User: The target is a pentatricopeptide repeat-containing protein from Phaseoleae, possibly one domain of it: MLNAASKWFRSLFSHFQPILLVFSSISHLHTHPFYFARNHELVDYIDAFSQSCLTLHQARQLHSQLLLTAGHRLPFLAARLIALYARFGFLSDARKVFHAIPVEGLHHLLLWNSIIRANVSHGYHQHALQLYLDMRKLGFSPDGFTLPLIIRACSSLGSSDFCRIVHCHALQLGFQNHLHVVNELVGMYGKLGRMEDSRQLFDGMSVRSLVSWNIMVSGYAFNCDSLGASAIF

The starting nanobody, numbered sequentially rather than by an antibody scheme, is: QVQLQESGGGLVQAGGSLRLSCAASGSFINKLDFGWYRQAPGKLRELVAAIDTDGSTSYADSVKGRFTISRDNAKNTVYLQMNSLKAEDTAVYYCNAFRRLEFGIDIYWGQGTQVTVSS

This is the structural model for those sequences.
């Protein structure tokens, strides 16, 4: 039933009419999360529909259907909806989705990454750092998708406390030789005016790119240290 | 502002039962979600069971059918009934509570109670 019709609707129409038919067919399963786990084709259809949403109206209709069917309790669907609301600039709606997740759903890193990314992309850097710390209090480690965002949030806020925390986490997780993460750390310390820390990181890199060198030069220039800038070459 | 105290741990033989209690004190207890977690030596802490403010429950696959989480809002207490205990259930069990905020989560942990299952 859903194969041909759902592919057609996903490819041609990202409107509410086809999704309402799908959600209507599952709305009487008493909001049981295991239904989505047992019906992979339906879950794939909902995921594809969320990716093809072009308007806020469609996003809110998807949200309403997920509430009626308990799909909002599935972390990967919730993460898609958070990203969707953030894409349209509606961070408060994204936060509501995050807050509706049951306790077991909070144990999925993709959910945390989606709400952290939403806050960073809208300039709410202190909120993003708090979410990161909350995630760490629950025992989750950041991954390579989260760290660059958190490092940028730290440098935007100028908070040396959070910068030290994030730097320590990157070392603990083995990112000390990850070119992009270390480049972000070097840039972070440069913006903080801590060129000694920036230089120590730079000198300790096993591999340096042109970006690495430009970040160092920009750091010295930003801090009005032309002698330091010329000495790096 | 929320304090959690676990009790009911101890030594039990395989196949036996224990009931863990988590007494909560402080503000807004009826608005909190609760979870029981466990951490065995050398292992990461894992969620065992959770109960939301609306009474909805969830369980780790390893304990389904053997463990039951419940809450008594009049006593501000959350329980974990553990039946048919196995050696692999040996761990420190932690009560956890959290309150959802607009910009994050307030997270509260108890001190833990040891459960040891002898074979």

Reply: All structures and shifts in binding described here are computed predictions, not experimental observations.

User: The first step is F103Y, in the binder's CDR3. What happens?

Reply: Predicted binding is essentially unchanged. Either ring rests against target R95 and H127, so the added hydroxyl seems to offer little. Binder F98 gains a contact with target L138, but the starting design remains the template, the design each change is made on.

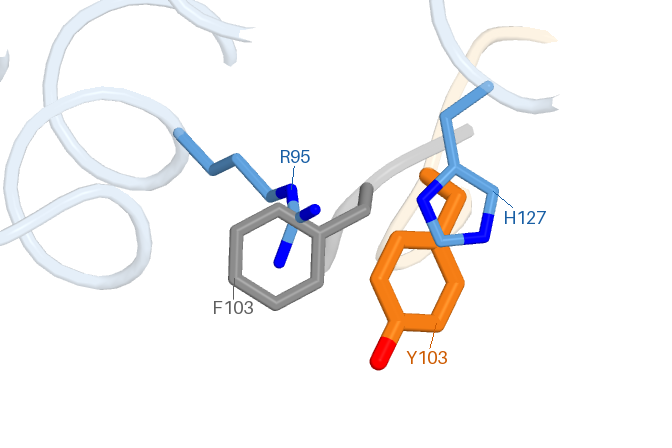
F103Y beside target R95 and H127, with the old side chain gray, the new one orange and target residues blue. Here and below, any dashes link polar atoms that lie close in one sampled model; a bond that most other predictions lack is treated as absent in the text.

User: What about F34V, in CDR1?

Reply: Predicted affinity stays about level. Neither phenylalanine nor the smaller valine keeps a contact with the target, which probably explains the indifference. The template keeps F34.

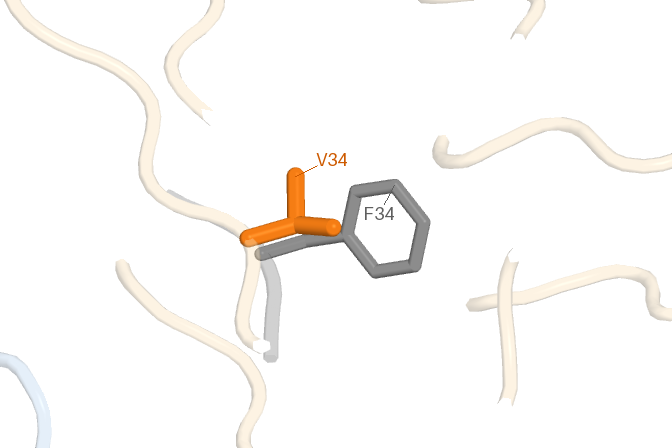
F34V, with no target residue near enough to draw.

User: And I107T, in CDR3?

Reply: This change is computed to be strongly unfavorable. I107 lies against target D134, K137 and L138, whereas the threonine variant cannot be placed reliably on the target. Leucine and the carbon stretch of lysine offer a greasy surface, which a shorter, polar side chain presumably covers poorly. I107 stays.

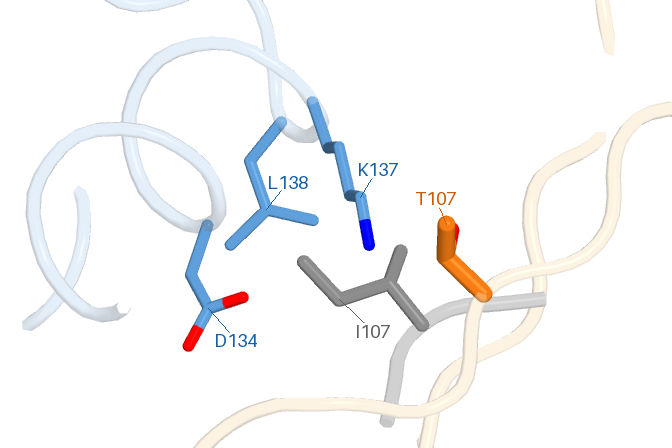
I107T with target D134, K137 and L138.

User: How does G104S, in the same loop, fare?

Reply: It is about as likely to bind as the template, by the model. Glycine only grazes target H99, L131 and D134, and serine similarly brushes H99, Q130 and D134. A small side chain apparently fits without adding anything, and it is not kept.

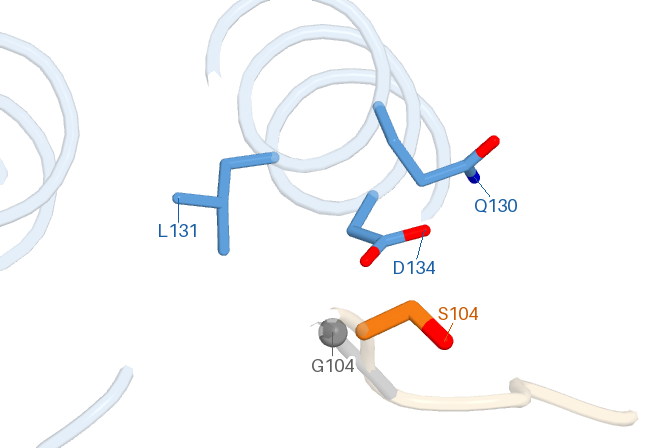
G104S with target Q130, L131 and D134.

User: What does E102P do in CDR3?

Reply: It leaves predicted binding much the same. Both residues hydrogen-bond to target H99 through their own backbone, suggesting that the acidic side chain is dispensable. Elsewhere, binder F98 picks up target L138 while binder I107 loses target K137. The template is retained.

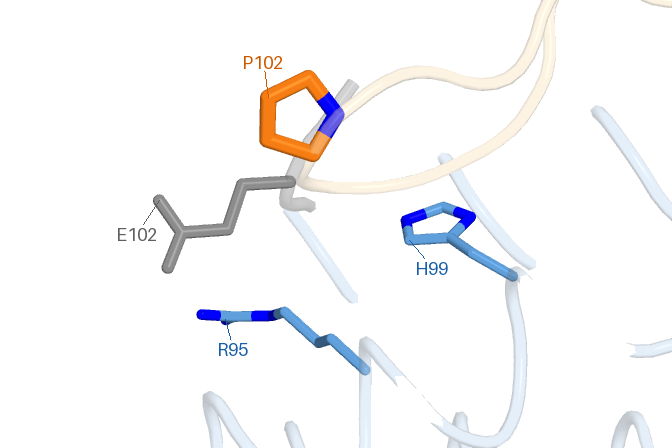
E102P with target R95 and H99.

User: What comes of D52F, in CDR2?

Reply: Predicted affinity decreases sharply. D52 forms a salt bridge with target R73 and touches P102, although it sits near the like-charged E104. With phenylalanine, no dependable bound arrangement emerges. A bulky, nonpolar ring may be a poor match for this charged spot, and D52 remains.

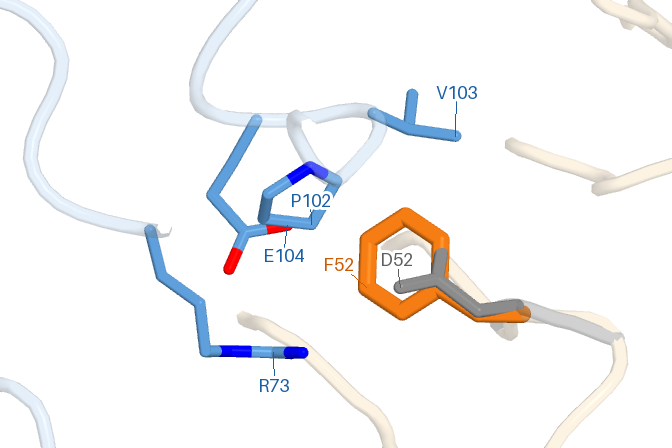
D52F, overlaid on the earlier design's pose, with target R73, P102, V103 and E104.

User: And F98P, in CDR3?

Reply: The variant is far less likely to bind, by the model. F98 covers the hydrophobic target residues V103 and L106, and with proline the binder's placement becomes uncertain. Proline removes the ring and restricts the backbone, and either could be responsible. The change is dropped.

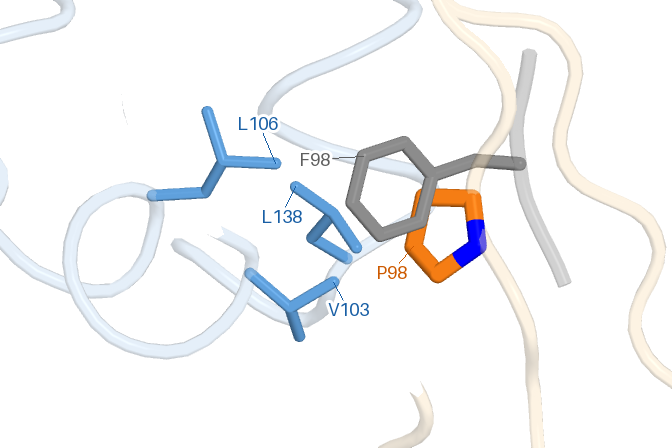
F98P with target V103, L106 and L138.

User: Back at CDR3 position 107, what about I107P?

Reply: Predicted binding is greatly reduced. The isoleucine's contacts with target D134, K137 and L138 give way to a complex too uncertain to interpret. Since threonine and proline both fare badly, the size and shape of isoleucine likely matter, and the template keeps it.

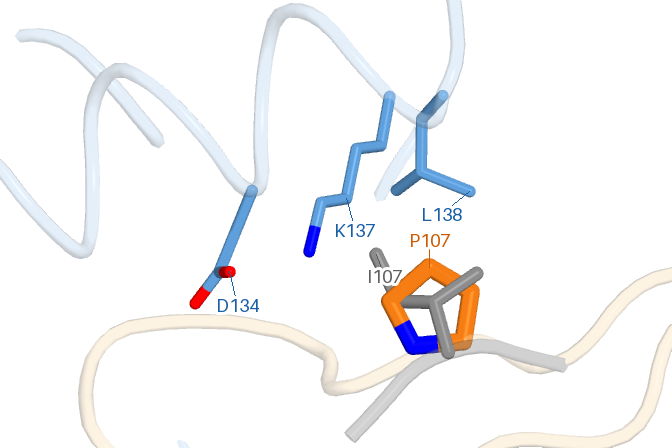
I107P, overlaid on the earlier design's pose, with target D134, K137 and L138.

User: The next step is S56R, in CDR2. What is the result?

Reply: Predicted affinity increases, and this variant becomes the template. Serine scarcely reaches target R73, while arginine lies against it despite their shared positive charge. The salt bridge from binder D52 to R73 disappears, so its loss alone is unlikely to explain D52F. Arginines can stack, which may help, but these contacts do not clearly account for the gain.

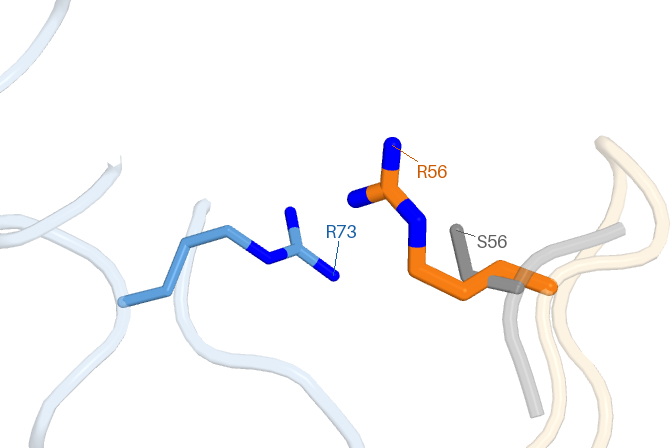
S56R with target R73.

User: How does F103L, in CDR3, compare with that template?

Reply: It is computed to be unfavorable. Leucine still meets target R95 and H127, so no lost partner explains it. Given that tyrosine is tolerated, a flat aromatic ring may suit arginine and histidine better than a branched chain does. F103 stays.

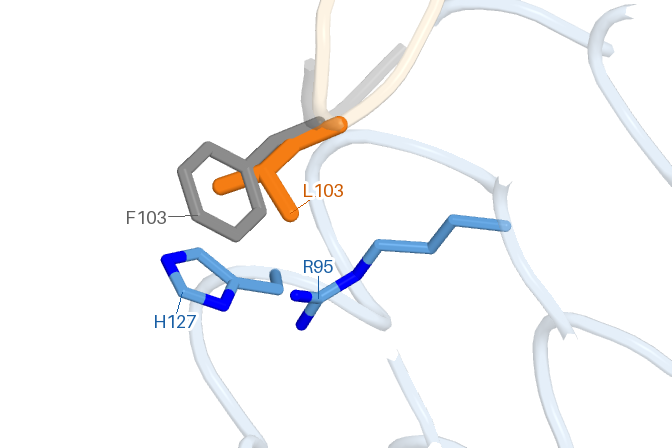
F103L with target R95 and H127.

User: What about A50Y, in CDR2?

Reply: Predicted binding is reduced. Tyrosine touches target V103 just as alanine does, but binder D33, L47 and R56 lose their contacts with target V103, H107 and R73, respectively. The large ring plausibly wedges the surfaces apart, and alanine is retained.

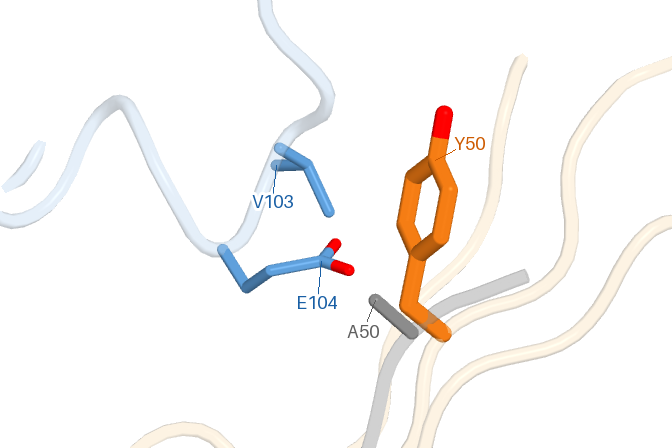
A50Y with target V103 and E104.

User: And I105L, in CDR3?

Reply: Predicted binding is greatly improved, and L105 joins R56 in the template. Both isomers sit against target W112 and use their backbone to hydrogen-bond to target D134. Leucine gives up the packing against D134, and binder R56 no longer rests on target R73. Branching farther from the backbone may fit better beside the tryptophan, though the contacts leave the size of the gain unexplained.

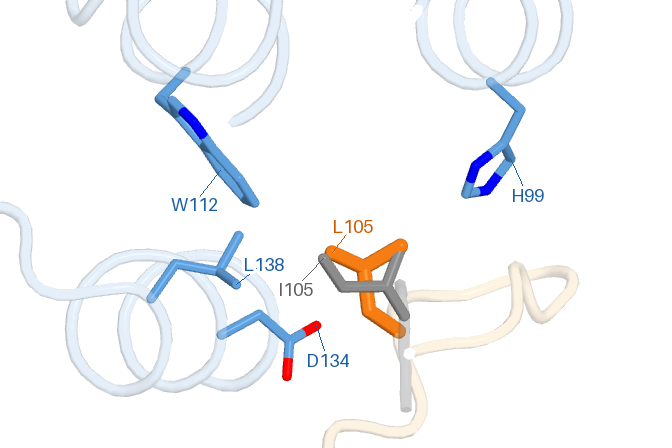
I105L with target H99, W112, D134 and L138.

User: What does R56G do in CDR2?

Reply: It makes the design much less likely to bind, by the model. In the current template, R56 is still near target R73 but now forms a salt bridge with target E104. Glycine makes no lasting contact. With serine also ranking below arginine, reach and perhaps charge seem useful here. R56 is kept.

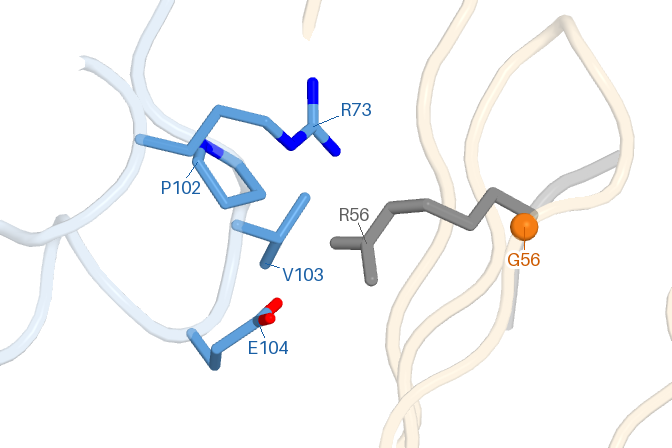
R56G with target R73, P102, V103 and E104.

User: What happens when the CDR3 change E102P is made on this template?

Reply: Predicted affinity hardly moves. Here glutamate and proline alike only skim target R95 and H99, again suggesting that this side chain matters little. The template keeps E102.

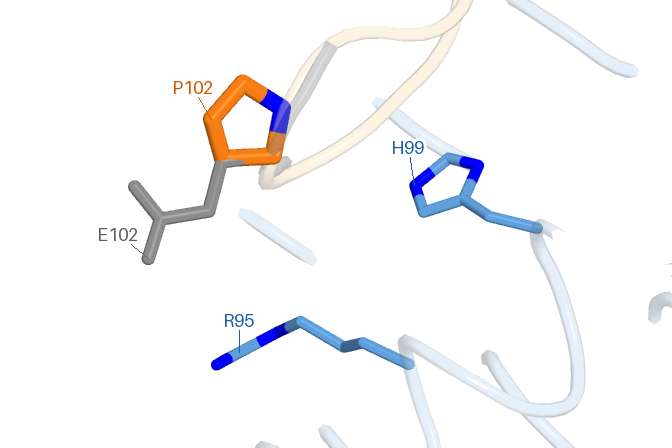
E102P near target R95 and H99.

User: Which design is best overall?

Reply: The one carrying S56R and I105L. Its predicted binding is greatly improved over the start, though the modelled interface is only moderately certain. Its sequence is: QVQLQESGGGLVQAGGSLRLSCAASGSFINKLDFGWYRQAPGKLRELVAAIDTDGRTSYADSVKGRFTISRDNAKNTVYLQMNSLKAEDTAVYYCNAFRRLEFGLDIYWGQGTQVTVSS

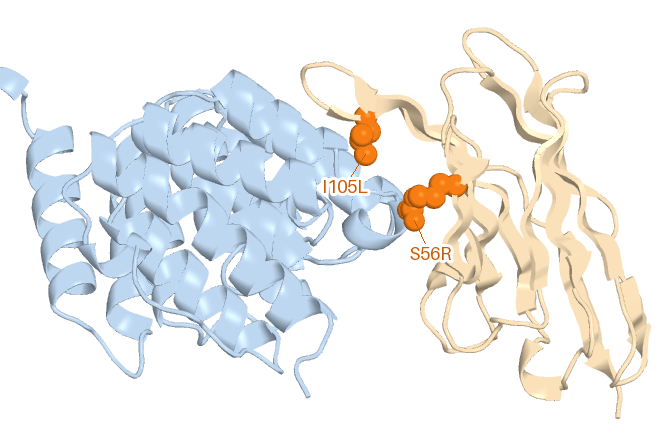
The whole final complex, with the target pale blue, the binder pale orange and the side chains changed by S56R and I105L as orange spheres.

User: So what does this target want from a binder?

Reply: The predictions favor nonpolar CDR3 side chains against the target's helices: F98 on V103 and L106, an aromatic ring at 103 on R95 and H127, leucine at 105 on W112, and isoleucine at 107 on D134, K137 and L138. In CDR2 they favor a small residue at 50 and arginine at 56, within reach of target E104.

Modelled hydrogen bonds also join binder Y37 to target H107, S58 to E104, R100 and L101 to H99, and W109 to the K137 backbone, though no step tests them. The changes tried at binder positions 34, 102 and 104 make little difference. The predictions argue against bulky rings at 50 or 52, proline at 98 or 107, threonine at 107, leucine at 103 and glycine at 56.